Our starting design is an 85-residue minibinder, modelled with its third helix lying across the strands of its target, ribosomal protein S18-alanine N-acetyltransferase from Limnobacter.

Here is the target: MSIFSIKAMTEADLAAVAEVEQVIYEFPWTERNFGDSLRAGYDAHCMWIDHQLAAYLVMMRVVDEYHLLNLSVRADLQGHGYGRHLLQWGIGRAKGAGMDGMLLEVRPSNVAAKTLYETEGFKLIGVRKNYYPAREGREDALVLFKRFQDMGM

And here is the binder: MELSREELREFLERRAEYLKEKLKKYFESLGYSEEESEKIVNKAFDDAFDALFNGEESFDFNELDEDEILRFFFSAIIRFLFPRR

Co-folded model of the target and the binder:
């Protein structure tokens, strides 16, 4: 894994984020969606390698838990551990904020992401039927939750 | 945890006021009025109950403990409170 830095996402980053997002997903978030997340005060960060955007995440704090809304790695950098590192960084941030756990939703067809979350201790707690758009019809969402275990965090 | 569907409904209904209280205070801390917070939260609870008990959302409560069941129910409420873009 190359040397990287993680910095808060800003309005200046949105075009680059949207371009990466558009390449990796059939149903990507739009630049406007990311902008709305910043305006809503969500916890959004970018990972940079050699001054180029490599990955990003968007999280929302709700009461006593964080919700991971987006975790993405630039297509040519996938499969090299960057997604896992950024996820672990996000979990650490949630624990540091005193949260009790982290919740996310994932497509069953996104096998790589599902495997990542399962190996990081997320457990399936429910299913939202026909939640995601799909090319023909809709796809369910798996709802996963990681409970933080600690002796004072 | 082993519950019938009727026992599950009663379990969630007994806890609904507790969860509503937490969420109302959360929205008030974000600057919403007490009236706005109550209206927003009550609608989200109604929508989440409907989604859970009409089969749009499902879980195997025999595989979950009480906290996990409440976390899933809470996530359904949050889905309706914070619309995806």
């Amino acid at each position: 894994m190359s040397i990287f830095s993680i910095k808060a996402m800003t309005e200046a980053d949105l075009a680059a984020v949207a371009e990466v997002e558009q390449v990796i997903y059939e149903f990507p978030w739009t630049e406007r969606n990311f902008g709305d997340s910043l305006r809503a005060g969500y916890d959004a960060h970018c990972m940079w390698i050699d001054h180029q955007l490599a990955a990003y995440l968007v999280m929302m704090r709700v009461v006593d838990e964080y919700h991971l809304l987006n975790l993405s790695v630039r297509a040519d950098l996938q499969g090299h551990g960057y997604g896992r590192h950024l996820l672990q960084w996000g979990i650490g941030r949630a624990k540091g904020a005193g949260m009790d756990g982290m919740l996310l939703e994932v497509r069953p067809s996104n096998v790589a992401a599902k495997t990542l979350y399962e190996t990081e201790g997320f457990k399936l707690i429910g299913v939202r039927k026909n939640y995601y758009p799909a090319r023909e019809g809709r796809e369910d969402a798996l709802v996963l939750f990681k409970r933080f275990q600690d002796m004072g965090m | 945890m082993e519950l019938s569907r009727e026992e599950l409904r009663e379990f969630l209904e007994r806890r609904a006021e507790y969860l509503k209280e937490k969420l109302k205070k959360y929205f008030e801390s974000l600057g919403y009025s007490e009236e706005e917070s109550e209206k927003i939260v009550n609608k989200a609870f109604d929508d989440a109950f409907d989604a859970l008990f009409n089969g749009e959302e499902s879980f195997d409560f025999n595989e979950l403990d009480e906290d996990e069941i409440l976390r899933f129910f809470f996530s359904a409420i949050i889905r309706f409170l914070f619309p995806r873009r």

Along that helix, the binder's Phe72 rests on the target's Ile125, Gly126 and Val143, with salt bridges nearby. The preceding loop makes backbone hydrogen bonds to the target, and the tail reaches the target's Trp29. Every structure and outcome here is computed, not measured. Each mutant is compared with the baseline, the best design so far.

We begin with R79M. The binder's Arg79, in helix 3, lies against the target's Arg128 and Tyr131, putting two positive charges close together. Under this swap, predicted affinity holds steady, so the baseline stays. Methionine keeps both contacts, and removing the charge is apparently not enough to help.

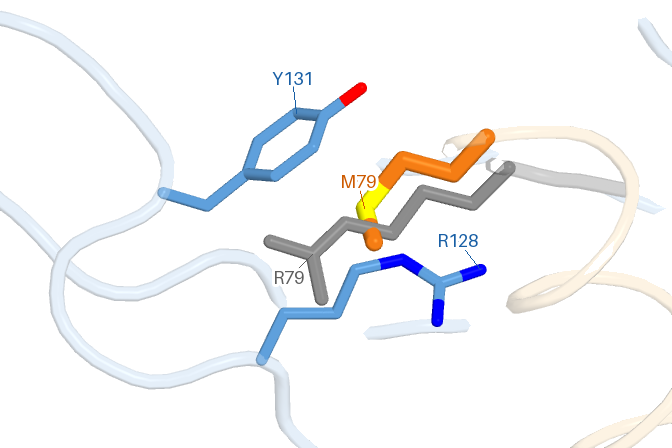
R79M beside the target's Arg128 and Tyr131, with the old side chain gray, the new one orange and target residues blue. These views use one predicted model apiece and draw its polar contacts as dashes; the description keeps to bonds found in a majority of the models.

Now take R79M with D67H, A76V and F82Y. The binder's Asp67 pairs with the target's Arg147, Ala76 grazes Arg128, and Phe82 touches Met60. The predicted effect is strongly unfavorable for binding. No reliable placement emerges, so we have no contacts to read. Since R79M alone is harmless, suspicion falls on the other swaps or the combination.

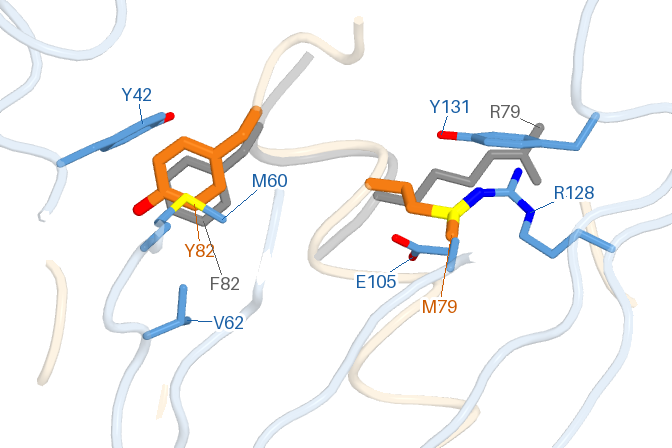
R79M and F82Y, with the target's Met60, Val62, Arg128 and Tyr131.

Next comes R85Y, at the binder's very tip, where arginine leans on the target's Trp29 and Asn33. The modelled hold on the target is tighter, and this becomes the baseline. Tyrosine keeps the same partners, and plausibly its uncharged ring settles against tryptophan better than a flexible, charged chain does.

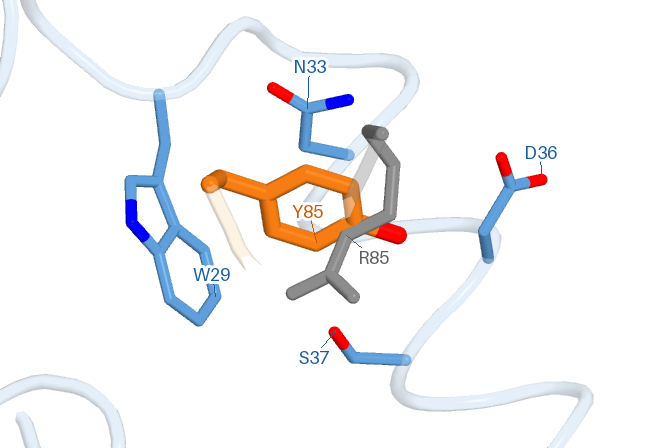
R85Y near the target's Trp29 and Asn33, with the old binder laid onto the new pose.

To that we add E57V, F59L, A76N and R79Q. In the binder's loop, Glu57 forms a salt bridge with the target's Arg128, and Phe59 skims Ile125 and Gly126; Ala76 and Arg79 also face Arg128. The predicted outcome for engagement is an improvement, and all four swaps carry forward. The target's Arg128 now meets Val57 and Gln79 and gains a hydrogen bond from Asn76, while Leu59 remains peripheral. The binder's Phe72 picks up Val127, though Phe74 loses its contacts. Neutral neighbors may suit Arg128, but we cannot credit any one swap.

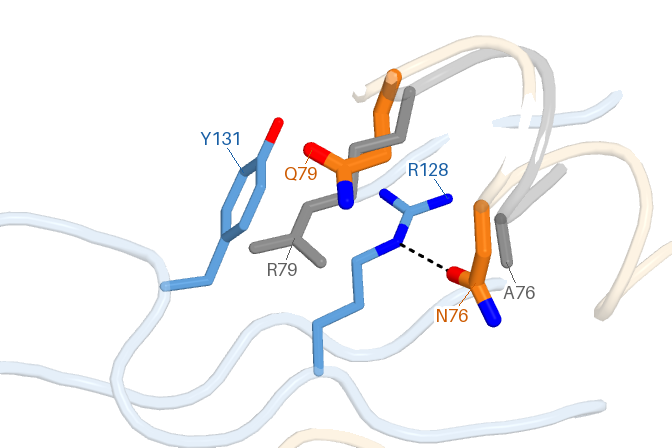
R79Q and A76N, with the target's Arg128 and Tyr131.

Consider E56Q, R71H, Q79K and F82L. The binder's Glu56 bonds backbone to backbone with the target's Lys129, Arg71 bridges to Asp64 and Glu65 while touching Phe145, Gln79 meets Arg128, and Phe82 meets Met60. This mutant shows a loss in predicted affinity and is dropped. Gln56 keeps its bond and Leu82 adds the target's Val62, but His71 trades the salt bridges for a hydrogen bond to Glu65, and Lys79 returns a positive charge beside Arg128. Either electrostatic change could be the cost.

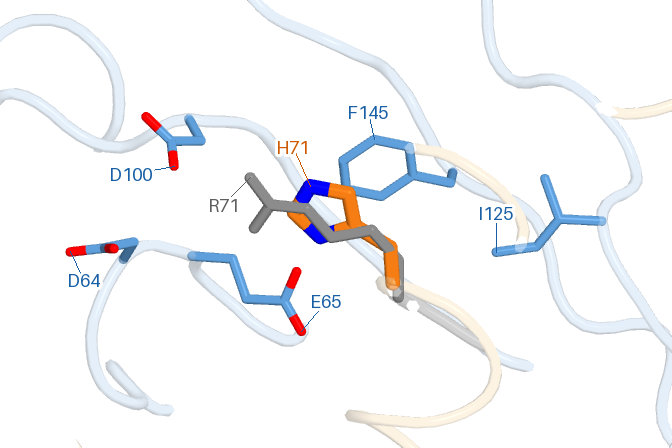
R71H among the target's Asp64, Glu65, Asp100 and Phe145.

We turn to E68W, R71W, F72Y and R84E. The binder's Glu68 pairs with the target's Lys123 and Arg147, Arg71 with Asp64 and Glu65, and Arg84 with Glu105, while Phe72 covers the patch around Ile125. These substitutions sharply reduce predicted affinity. The model cannot place the mutant with any certainty. Probably it is too much to give up those charge pairs, add bulk and put an acid beside Glu105 all at once.

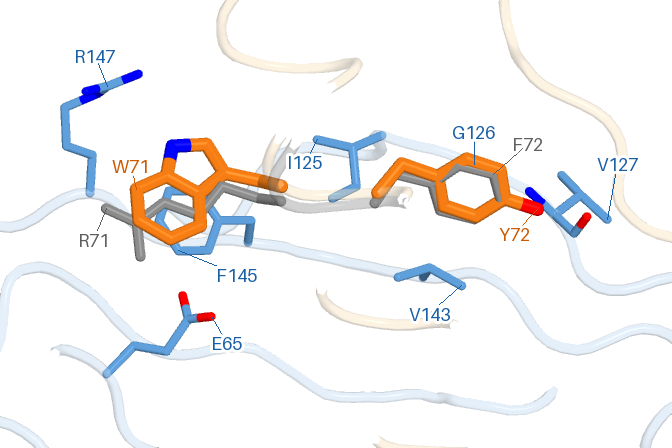
R71W and F72Y, with the target's Glu65, Ile125, Val143 and Phe145.

Next are S58D, D67N, Q79P and Y85R. The binder's Ser58 makes a backbone bond with the target's Val127, Asp67 pairs with Arg147, Gln79 touches Arg128, and Tyr85 lies on Trp29, hydrogen bonding to it through the backbone. Under these swaps, expected affinity goes far down. Again there is no dependable structure. Proline may disrupt helix 3, and Arg85 undoes an earlier gain, but the causes cannot be separated.

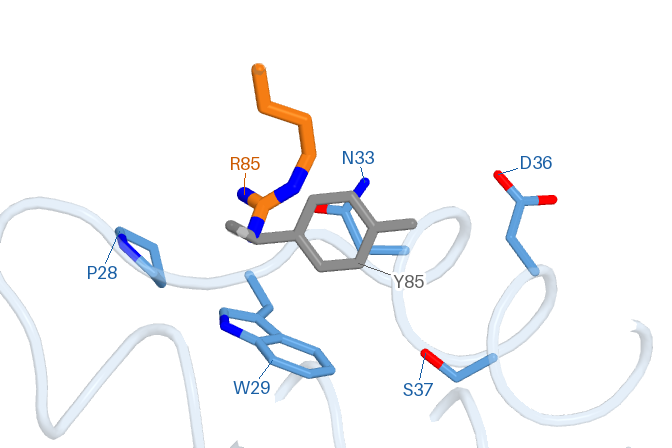
Y85R near the target's Trp29 and Asn33, with the mutant laid onto the earlier design's pose.

Now look at L64V, R71Y, F82L and Y85H. The binder's Leu64 touches the target's Ile125, Arg71 holds Asp64 and Glu65, Phe82 sits on Met60, and Tyr85 on Trp29 and Asn33. The computed effect on binding is very unfavorable. Val64 keeps its contact, and Tyr71 hydrogen bonds to the target's Asp100 but cannot form salt bridges. Leu82 and His85 leave their partners, only brushing the target's Tyr42 and Asp36. Lost charge pairing and a loosened tail probably both matter.

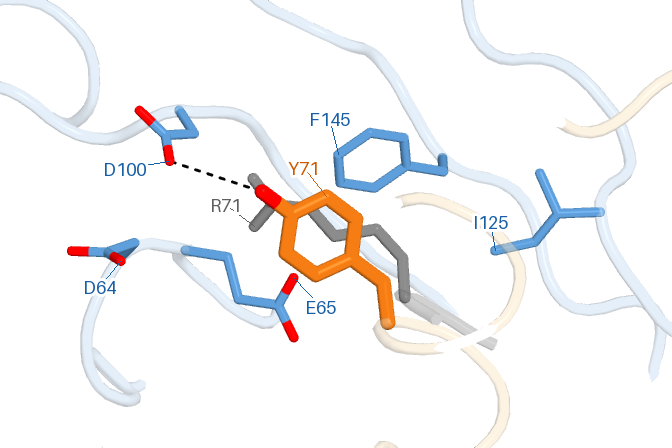
R71Y among the target's Asp64, Glu65, Asp100 and Phe145.

With D65Y, we change a binder loop aspartate that forms a salt bridge with the target's Arg147. The predicted hold is neither tighter nor looser, so we keep Asp65. Tyrosine finds no lasting partner. The bridge seems dispensable, perhaps because the binder's Asp67 and Glu68 also serve that arginine.

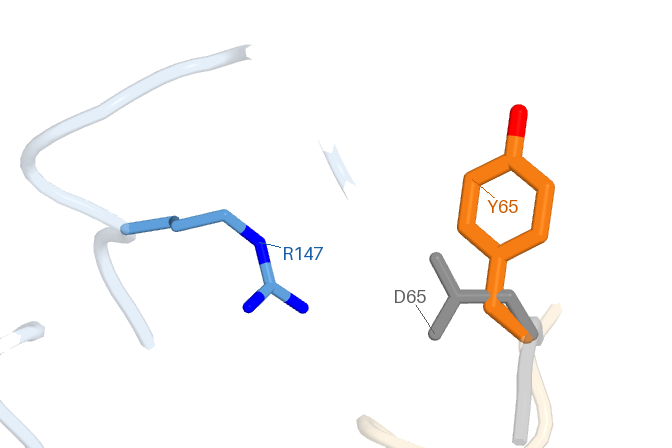
D65Y beside the target's Arg147.

Over in the binder's first helix, Y18E replaces a tyrosine resting on the target's Val63. The outcome for modelled engagement is no real change, and Tyr18 stays. Glutamate hardly reaches the valine, which suggests that this contact contributes little.

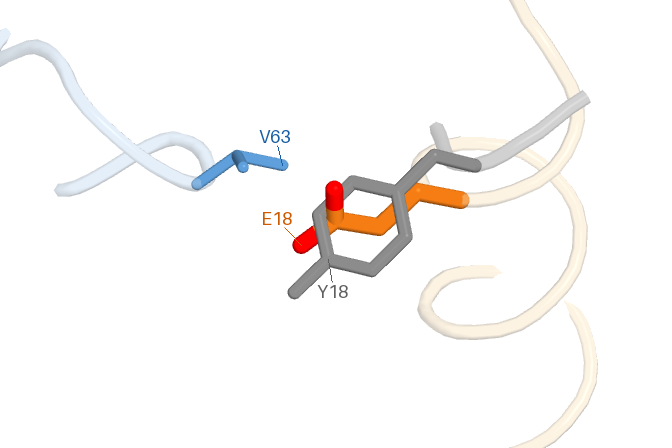
Y18E beside the target's Val63.

Then we have S58V, N76V, Q79D and Y85P. The binder's Ser58 bonds to the target's Val127, Asn76 and Gln79 engage Arg128, and Tyr85 lies on Trp29 and Asn33. This mutant gives no appreciable change in predicted affinity and is not kept. Val58 preserves the backbone bond, Val76 loses its hydrogen bond, Asp79 gains one to the target's Tyr131, and the binder's Phe74 regains its contacts. Gains and losses may cancel. Pro85 still meets Trp29 and Asn33, so the tip may not need an aromatic ring.

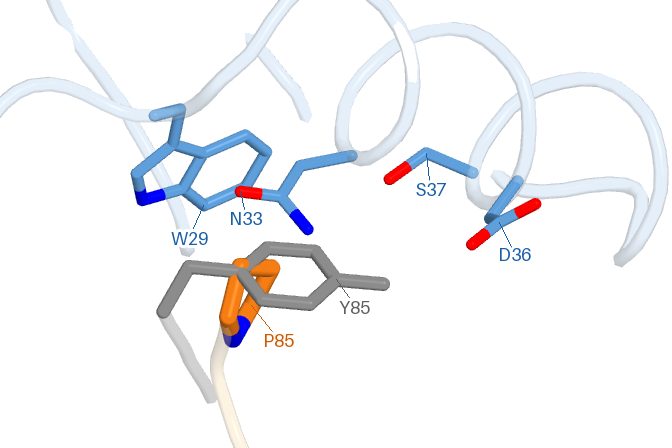
Y85P near the target's Trp29 and Asn33.

Take Y18W, L64H, F72Y and S75A together. The binder's Tyr18 touches the target's Val63, Leu64 and Phe72 share Ile125, and Ser75 sits by Leu103 and hydrogen bonds to Arg128. These substitutions greatly reduce expected affinity. Trp18 loses contact, and Ala75 loses the side-chain hydrogen bond. His64 and Tyr72 bond to the target's backbone at Leu124 and Val127, yet the binder's Glu68 lets go of Arg147. Polar groups may sit poorly on this greasy patch, even when they find partners.

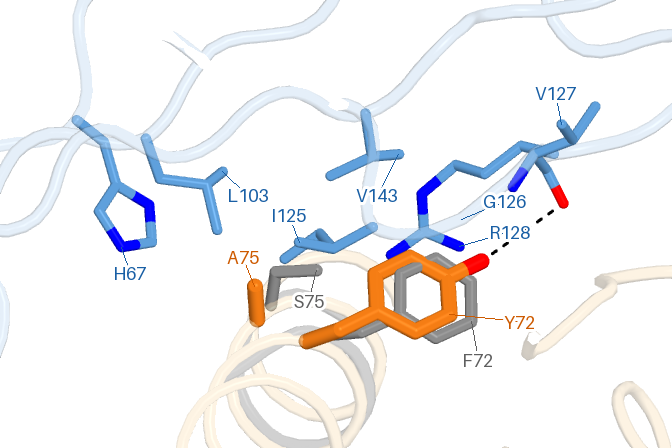
F72Y and S75A, with the target's Leu103, Ile125, Val127 and Arg128.

E68Q neutralizes a binder glutamate that touches the target's Ile125 and bridges to Lys123 and Arg147. Under this swap, computed affinity holds about steady, and the baseline is unchanged. Glutamine loses the salt bridges but still lies on Ile125, so the charge appears optional while the neighboring acids remain.

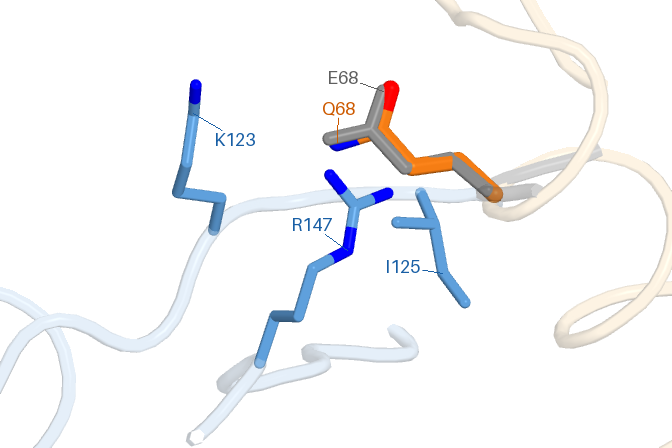
E68Q with the target's Lys123, Ile125 and Arg147.

Next door, D67E lengthens the binder acid paired with the target's Arg147. The predicted effect is neutral for binding, so Asp67 stays. Glutamate keeps the bridge and adds some packing, and the flexible arginine presumably accommodates either length.

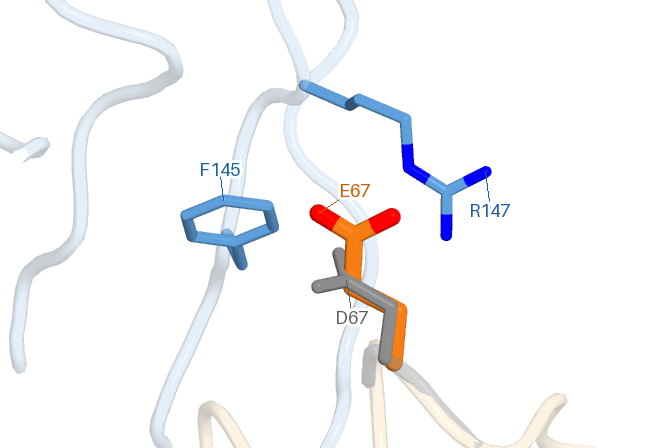
D67E with the target's Phe145 and Arg147.

N76Q lengthens the binder amide that hydrogen bonds to the target's Arg128. The modelled hold is about as tight as before, and we keep Asn76. Glutamine makes the same bond, although the binder's Val57 and the backbone of Ser75 lose touch with Arg128. Either amide seems to serve.

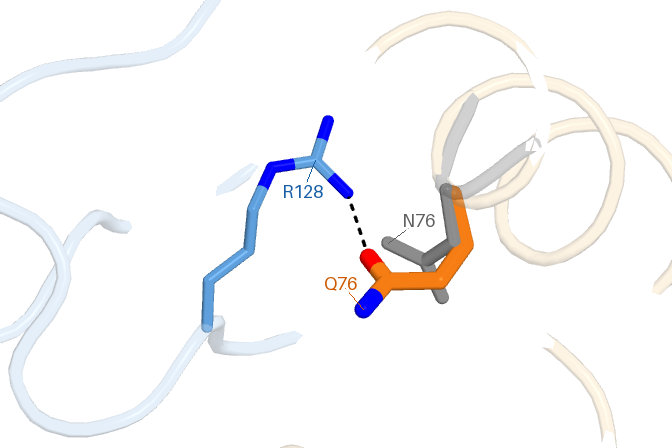
N76Q beside the target's Arg128.

Now consider E56D, L64I, E68R and Y85R. The binder's Glu56 bonds to the target's Lys129, Leu64 touches Ile125, Glu68 pairs with Lys123 and Arg147, and Tyr85 lies on Trp29 and Asn33. The predicted outcome for engagement is a large loss. Asp56 and Ile64 come away from the target, and Arg85 keeps Trp29 and bonds to Phe27's backbone but leaves Asn33. Arg68 still touches Ile125, without the salt bridges, and the binder's Asp65 loses Arg147 too. Reversing the charge at 68 may be much harsher than neutralizing it, though the other swaps could share the blame.

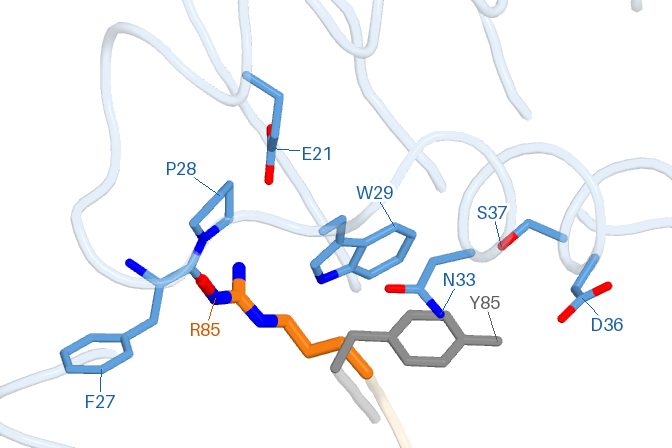
Y85R with the target's Phe27, Trp29 and Asn33.

The best design overall therefore carries E57V, F59L, A76N, R79Q and R85Y. It has a confidently modelled interface and is predicted to bind far better than the start.

Its sequence is: MELSREELREFLERRAEYLKEKLKKYFESLGYSEEESEKIVNKAFDDAFDALFNGEVSLDFNELDEDEILRFFFSNIIQFLFPRY

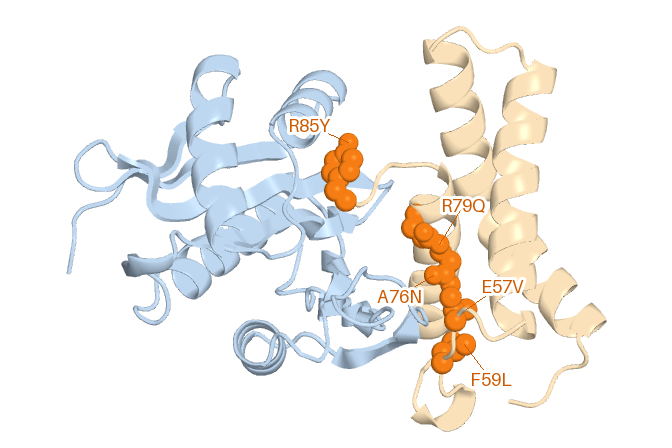
The final complex, with the target pale blue, the binder pale orange and the side chains that differ from the start as orange spheres.

So what does this target want? The predictions favor a binder with hydrophobic Leu64 and Phe72 over the target's Ile125, arginine at 71 facing Asp64 and Glu65, and a loop whose backbone pairs with Val127 and Lys129. Around the target's Arg128, they favor the binder's small, polar Ser75 and amides at 76 and 79. In the tail, they favor Phe82 on the target's Met60, Arg84 by Glu105, and tyrosine over arginine at 85, against Trp29. Only that last preference is established by a single swap; the others are inferred from contacts and grouped changes.

The binder's face toward the target's Lys123 and Arg147 is best kept acidic overall, though the charge at either 65 or 68 can be spared, and position 18 tolerates losing its ring. What the predictions suggest avoiding is a positive charge at 68, a ring in place of Arg71, polar groups at 64 and 72, and proline within helix 3.